Biochemist: The target is the phosphocarrier protein HPr from Rhodospirillales: MTIKKELEIINQRGLHARAASKLVDVVKKYKSRVTVSKSGQKVTGNSILGLMMLAAGFGDKVIFEVTGEDEQESFEAIKILINNRFDEE

The starting nanobody, numbered sequentially along its chain, is: QVQLVESGGGSVQAGGSLRLSCAASGYTSSIDAMGWFRQAPGKEREGVAALLWSGGATYYADSVKGRFTVSLDNAKNTVYLQMNSLKPEDTALYYCAAAAVIERSPRGYKYKLYWGQGTQVTVSA

The predicted pose of the binder on its target:
């Protein structure tokens, strides 16, 4: 089916270029397709350009849709990255 | 507030070139990044190219790499999209977007996304 869950951005700079790059790296490790949404804007999770243009900042809530054979593993990896503040402040 | 006005769209034959412009006005010092999106009839809006306001790093969709170039004229607060080797598949309504910082605090940054009205690009075979 599809996992559809909301996660909160908690790193200081939000989903800027470096954070978006790390998210794309995680997404590309799995076969599942990832779509990321904020405020009616929907982008593919493997696009740094799309992720940056969501303009997601600290405290913003973002919806992840993950579909595929490894959707649980993919979503868990995304959740860990975000909850660890993209390994930054 | 930031206002964005696109121009430069039009009709061109395949293989041709067009240059889009996006003039930003208002609180332009708040802009963190600007980019171009496009939407073809019956399709979802997709990112085309983006540029970081500070430092000038650029990003492109795979479908346009090598053909499109995004650039910034700081003095005019204007971002350009040079589109070369145009294909019928590039036909779309092209939108300029800007991500602006609207809040800075010790805890984190907040952003707002601004959109232009769009400019039509039509590429005929």
């Amino acid at each position: 089916m599809t996992i559809k869950k909301e996660l909160e951005i908690i790193n200081q700079r939000g989903l800027h270029a470096r954070a978006a790059s790390k998210l794309v790296d995680v997404v590309k490790k799995y076969k599942s397709r990832v779509t990321v949404s904020k405020s009616g804007q929907k982008v593919t999770g493997n696009s740094i350009l799309g992720l940056m243009m969501l303009a997601a900042g600290f405290g913003d809530k973002v919806i992840f849709e993950v579909t595929g054979e490894d959707e649980q593993e993919s979503f868990e990896a995304i959740k860990i990255l975000i909850n660890n503040r993209f390994d930054e402040e | 507030q930031v206002q964005l006005v696109e121009s430069g769209g039009g009709s061109v034959q395949a293989g041709g070139s067009l240059r889009l412009s996006c003039a930003a006005s208002g609180y332009t010092s708040s802009i963190d990044a600007m980019g171009w999106f496009r939407q073809a009839p019956g399709k979802e809006r997709e990112g085309v190219a983006a540029l970081l306001w500070s430092g000038g790093a650029t990003y492109y969709a795979d479908s346009v790499k090598g053909r499109f170039t995004v650039s910034l004229d700081n003095a005019k607060n204007t971002v350009y999209l040079q589109m070369n080797s145009l294909k019928p598949e590039d036909t779309a309504l092209y939108y300029c977007a800007a991500a602006a910082v609207i809040e800075r605090s010790p805890r984190g940054y907040k952003y707002k996304l601004y959109w232009g009205q769009g400019t039509q690009v039509t590429v005929s075979a």

Structural biologist: Every structure here is predicted, and every verdict on binding is computed from those structures rather than measured.

Biochemist: In the nanobody's CDR3, K110 forms a salt bridge with target D60 and a hydrogen bond to the backbone of target F58. How does the K110A mutant bind compared with the starting design?

Structural biologist: It is predicted to bind more weakly. Alanine makes no steady contact with HPr, probably because it has neither lysine's reach nor its positive charge. The starting sequence remains our working design.

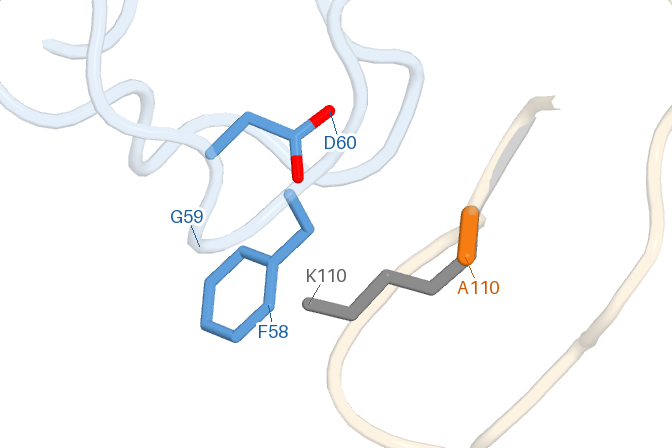
K110A beside target F58, G59 and D60, with the old side chain in gray, the new one in orange and target residues in blue. These views use one predicted model apiece and draw its polar contacts as dashes; the description keeps to bonds found in a majority of the models.

Biochemist: What is the effect of replacing that same lysine with methionine, K110M?

Structural biologist: Unfavourable: predicted binding suffers. Methionine only grazes target F58 and D60, and the binder's P106 loses its backbone hydrogen bond to target Q12. Length alone seems insufficient without the charged amino group, so lysine stays.

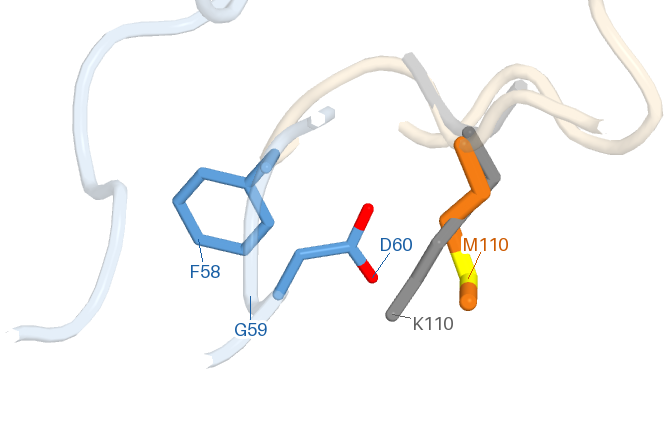
K110M with target F58, G59 and D60.

Biochemist: A33 in CDR1 has no steady contact with the target. Is binding impaired by A33V?

Structural biologist: Not at all; it is predicted to be enhanced. Valine packs against M53 in a target helix. Its extra methyl groups likely close a gap beside that hydrophobic side chain. A33V joins the working design.

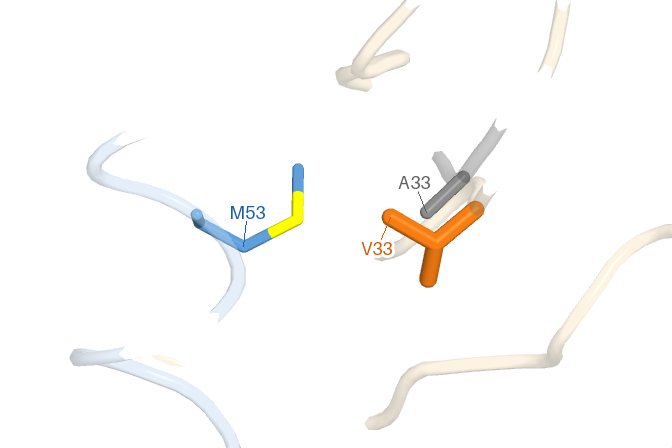
A33V with target M53.

Biochemist: G108 in CDR3 lightly brushes target Q12 and F58. Would G108Q be a step backward?

Structural biologist: Yes, modelled binding worsens. Glutamine rests against target F58, but the binder's R107 stops doing so, and P106 loses its hydrogen bond to target Q12. Glycine may permit a loop shape that serves its neighbours, and we keep it.

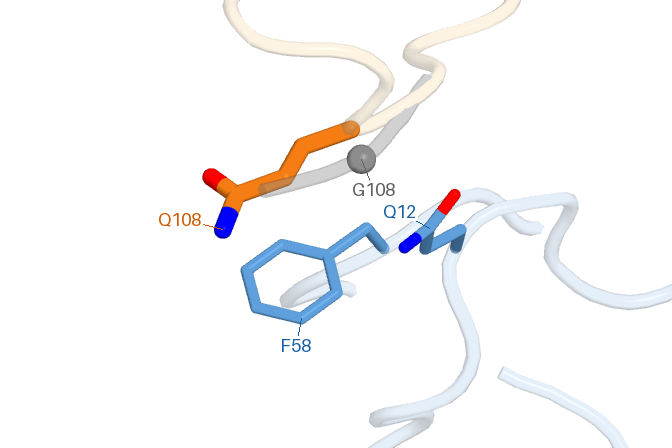
G108Q with target Q12 and F58.

Biochemist: Y111 in CDR3 hydrogen-bonds to the backbone of target R13 and lies against target A55, A56 and G57. How does Y111D compare with the working design?

Structural biologist: It is predicted to bind far more weakly, so tyrosine stays. Aspartate just skims target A55. The binder's W115 picks up target M53, but V33 loses M53, Y59 loses target M52, and P106 loses its bond to target Q12. A short, charged side chain probably cannot replace a ring that covers small residues while holding a hydroxyl toward the backbone.

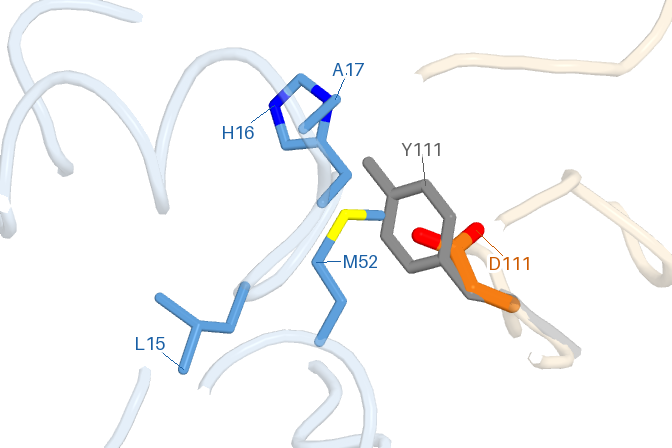
Y111D with target L15, H16, A17 and M52, the old binder overlaid on the new pose.

Biochemist: Y59 in CDR2 sits against the target's helical residues I48, L49 and M52. Characterise the effect of Y59R.

Structural biologist: It is unfavourable in the prediction, and we drop it. Of those partners arginine keeps only L49, although the binder's framework F37 gains contact with target G50. This hydrophobic patch likely suits a broad aromatic face better than a flexible, charged chain.

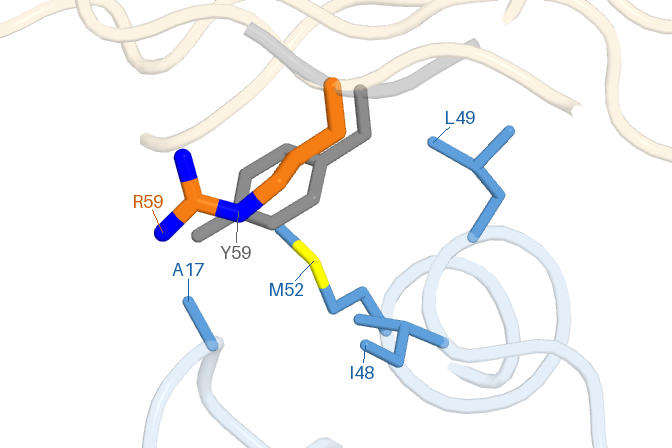
Y59R with target A17, I48, L49 and M52.

Biochemist: A98, near the start of CDR3, makes glancing contact with target M53. Does A98R impair binding?

Structural biologist: Yes, the prediction is impaired binding. Arginine also does little more than graze M53, so the contacts don't explain the loss. Added bulk and charge with no partner could be the cost. Alanine stays.

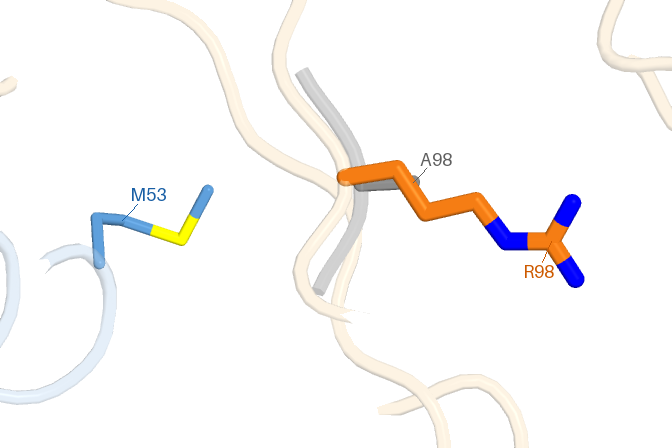
A98R with target M53.

Biochemist: Y109 in CDR3 makes backbone-to-backbone hydrogen bonds with target Q12 and F58, and packs against target Q12 and R13. Would Y109D set the binder back?

Structural biologist: Yes, computed binding worsens, so we leave it out. Aspartate retains the backbone bonds but loses the packing. A further backbone bond to target Q12 passes from the binder's P106 to S105. The ring probably adds something by covering the Q12 and R13 side chains.

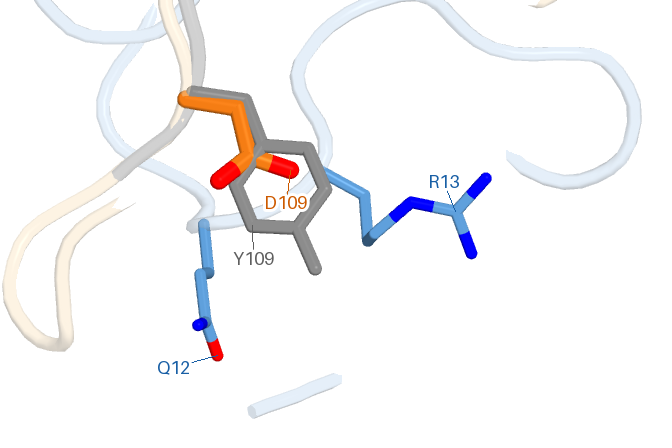
Y109D with target Q12 and R13.

Biochemist: How does the mutant with uncharged asparagine there, Y109N, bind relative to the working design?

Structural biologist: More weakly, according to the prediction, and it is set aside. Again the backbone bonds survive and the packing goes, while the binder's Y111 also slips off target A56. That suggests aspartate's charge is not the whole problem.

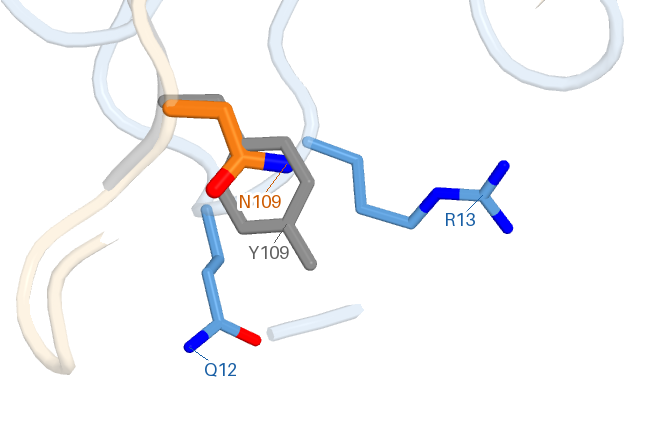
Y109N with target Q12 and R13.

Biochemist: Back to Y111, with its bond to the target's R13 backbone and its contact with A55 through G57. What effect does Y111E have?

Structural biologist: A strongly unfavourable one: predicted binding suffers greatly. Glutamate merely brushes target R13, H16 and A55. Though longer than aspartate, it restores neither the hydrogen bond nor the packing, so this site appears to suit tyrosine much better than an acid. Y111 stays.

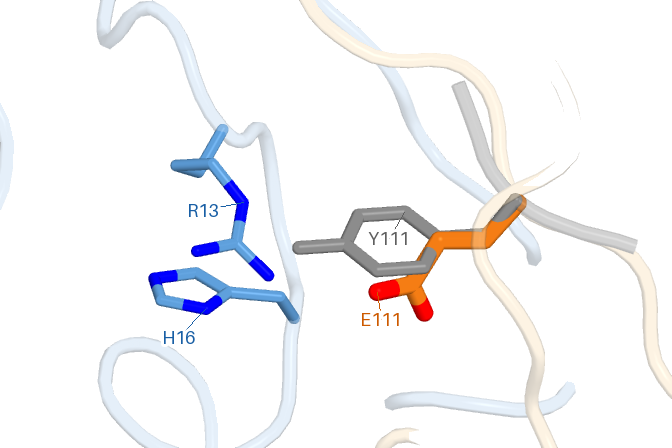
Y111E with target R13 and H16, the old binder overlaid on the new pose.

Biochemist: Is binding impaired by Y109S, which replaces the ring lying on target Q12 and R13 with a small hydroxyl side chain?

Structural biologist: Yes, it is expected to be impaired. Serine holds the backbone bonds to target Q12 and F58, which need no particular side chain, but it is probably too small to cover Q12 and R13. We keep tyrosine.

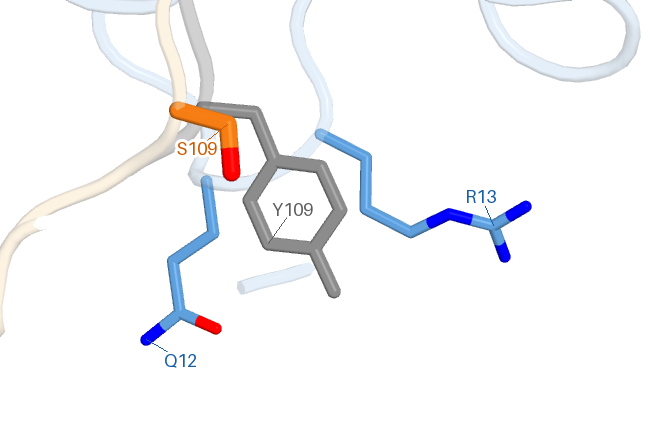
Y109S with target Q12 and R13.

Biochemist: Would glutamate in place of the same tyrosine, Y109E, be a step backward?

Structural biologist: Yes, binding worsens in the model, and the working design is unchanged. Glutamate keeps the backbone bonds and even forms a salt bridge with target R13. That apparently does not repay the lost ring packing, perhaps because water competes for both charges.

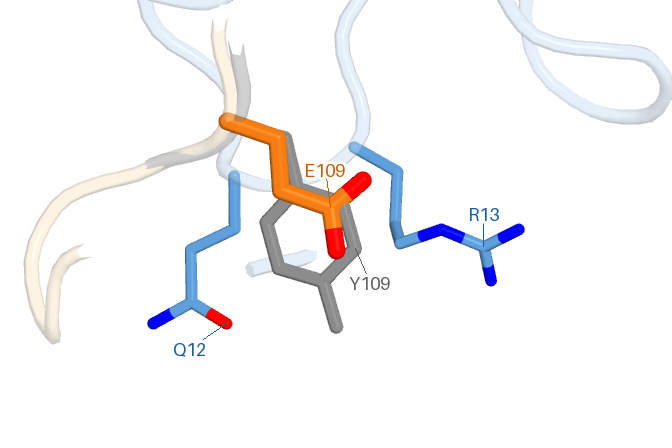
Y109E with target Q12 and R13.

Biochemist: L113 in CDR3 packs against target M53. Describe how L113F binds compared with the working design.

Structural biologist: It is predicted to bind more weakly. Phenylalanine reaches target L49 as well as M53, but the pose shifts. The binder's D32 and V33 meet target A17, and V33 trades target M53 for L49. Meanwhile Y59 loses target M52, and Y109 loses its backbone bond to target F58. The ring may be too bulky for the original fit, so leucine stays.

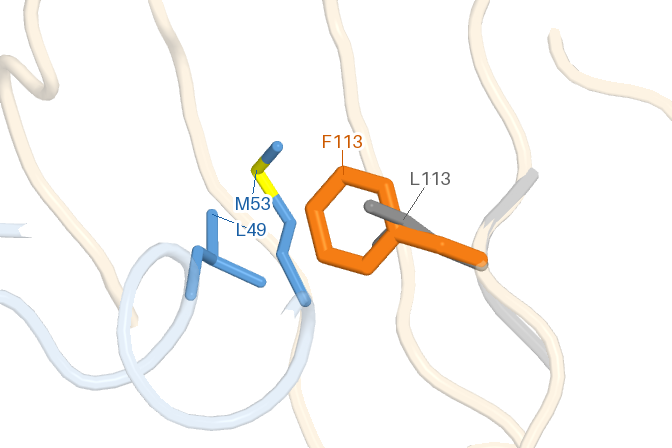
L113F with target L49 and M53, the old binder overlaid on the new pose.

Biochemist: A97, at the base of CDR3, only skims target M53. What is the effect of A97N?

Structural biologist: Neutral: predicted binding is essentially unaltered. Asparagine has no steady target contact. The binder's Y59 gains target A17 while V33 loses target M53, changes that may roughly cancel. We don't carry it forward.

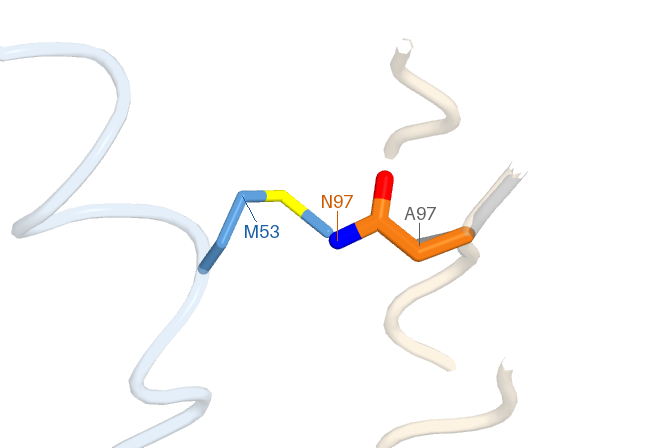
A97N with target M53.

Biochemist: A99 in CDR3 is in light contact with target M53 and A55. Is binding impaired by A99V?

Structural biologist: No, the model has it enhanced. Valine packs against both residues, although the binder's L113 no longer packs on M53. A modest hydrophobic enlargement seems to fill the space beside that methionine, much as at position 33. The working design now carries A33V and A99V.

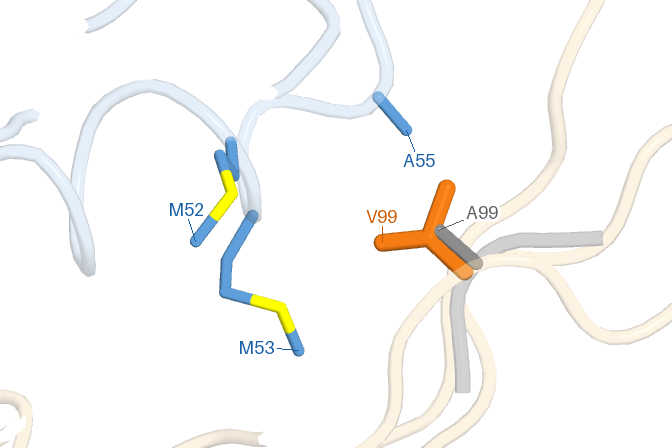
A99V with target M52, M53 and A55.

Biochemist: K112 in CDR3 just grazes target A55. Would K112R be a step backward?

Structural biologist: No, the prediction is more like standing still. Arginine makes the same faint contact, and exchanging one long positive side chain for another probably matters little at the interface's edge. Lysine stays.

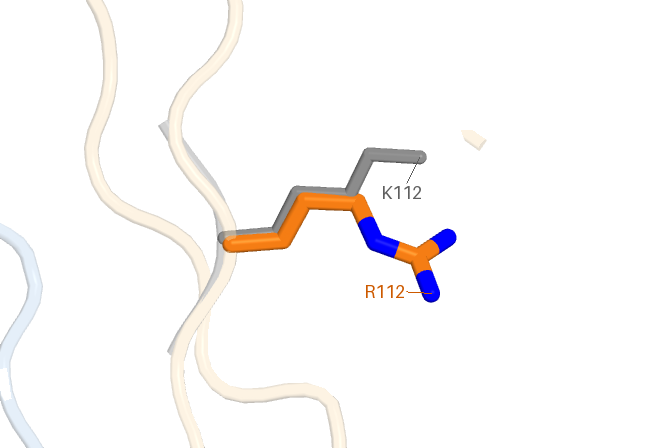
K112R, with no target residue close enough to be drawn.

Biochemist: P106 in CDR3 has a backbone hydrogen bond to target Q12. How does P106R compare with the working design?

Structural biologist: It is predicted to bind about as well. Arginine keeps the bond and adds no contact. Because the interaction uses the binder's main chain, the side chain may be fairly free to vary. With nothing gained, we retain proline.

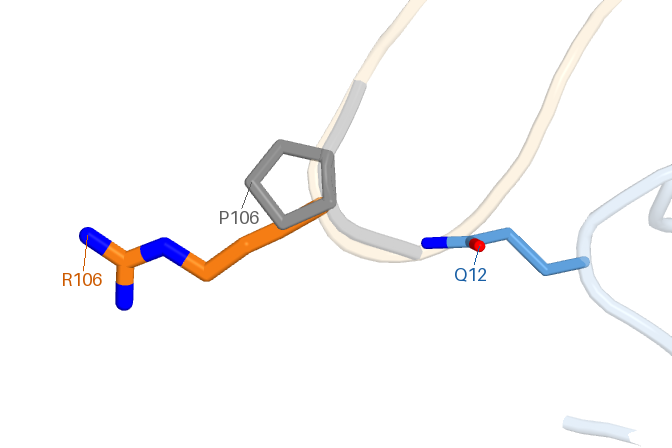
P106R with target Q12.

Biochemist: In the current working design, L113 only brushes target Q41, M53 and A55. Characterise the effect of L113Y.

Structural biologist: Strongly unfavourable: modelled binding falls a long way, so leucine stays. Tyrosine packs against target M53 and A55, and those contacts don't account for the decline. Taken with phenylalanine, it suggests an aromatic ring fits poorly here even when it touches more of the target.

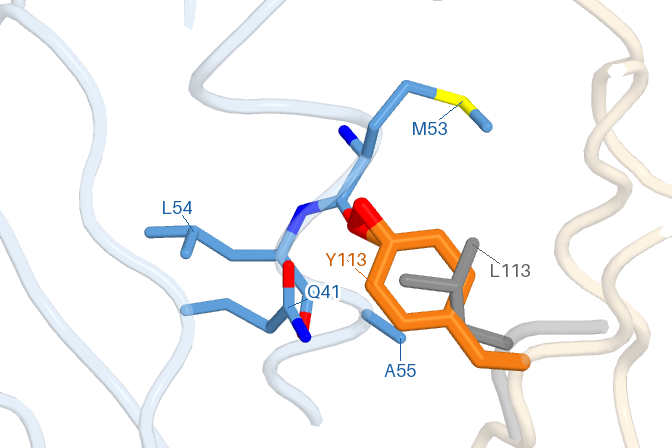
L113Y with target Q41, M53, L54 and A55.

Biochemist: V101 in CDR3 has no steady target contact. Does V101T impair binding?

Structural biologist: Not at all; predicted binding is enhanced, and we keep the substitution. Threonine makes no steady contact either, but the binder's L52 now packs against target M52, and Y111 against target R13. The benefit looks indirect. A polar group on a similarly shaped side chain may help the loops settle, though the contacts don't show how.

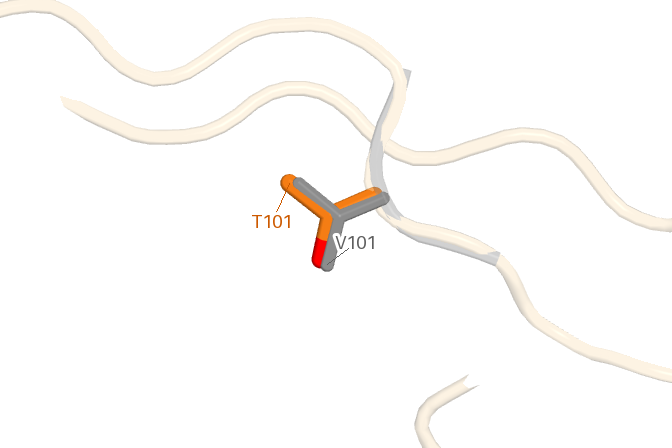
V101T, with no target residue near enough to be drawn.

Biochemist: Which design comes out best overall?

Structural biologist: The one combining A33V, A99V and V101T. It is predicted to bind far better than the starting nanobody, and its modelled interface is confident. Its sequence is: QVQLVESGGGSVQAGGSLRLSCAASGYTSSIDVMGWFRQAPGKEREGVAALLWSGGATYYADSVKGRFTVSLDNAKNTVYLQMNSLKPEDTALYYCAAVATIERSPRGYKYKLYWGQGTQVTVSA

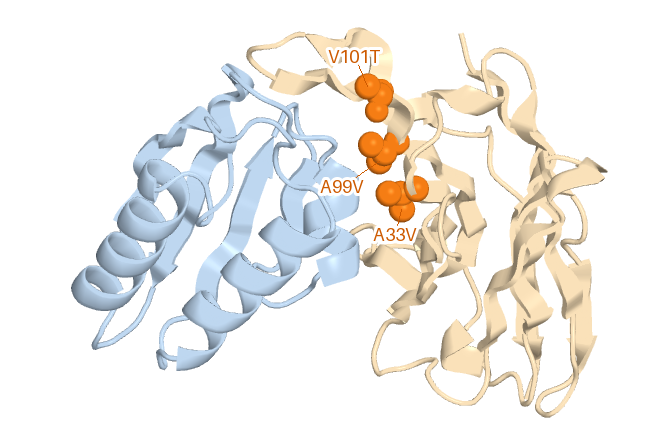
The whole final complex, with the target in pale blue, the binder in pale orange and side chains that differ from the start as orange spheres.

Biochemist: So what does this target want from a binder?

Structural biologist: The predictions favour engaging two neighbouring surfaces. One is the hydrophobic helical patch formed by target I48, L49, M52 and M53. Compact valines at binder positions 33 and 99 join framework F37 around M53, while Y59 lays an aromatic ring across I48, L49 and M52. The binder's A50 adds contact with target L49, and L52 with target A17 and M52.

The other comprises target Q12, R13 and the stretch from A55 to D60, held by CDR3. Here the models favour tyrosine at 109 for ring packing on top of its backbone bonds, and lysine at 110 to pair with target D60. Above all they favour tyrosine at 111, bonding to the R13 backbone and covering A55 through G57. Glycine at 108 appears to support this loop and R107's contact with target F58, while threonine at 101 seems to help indirectly.

The binder's 97, 106 and 112 tolerate the substitutions tried, without predicted gain. The models argue against removing the charge at 110, trading the tyrosines at 59, 109 or 111 for charged or small polar residues, and adding bulk at 98 or 108. Most of all, they argue against acids at 111 and aromatic rings, especially tyrosine, at 113.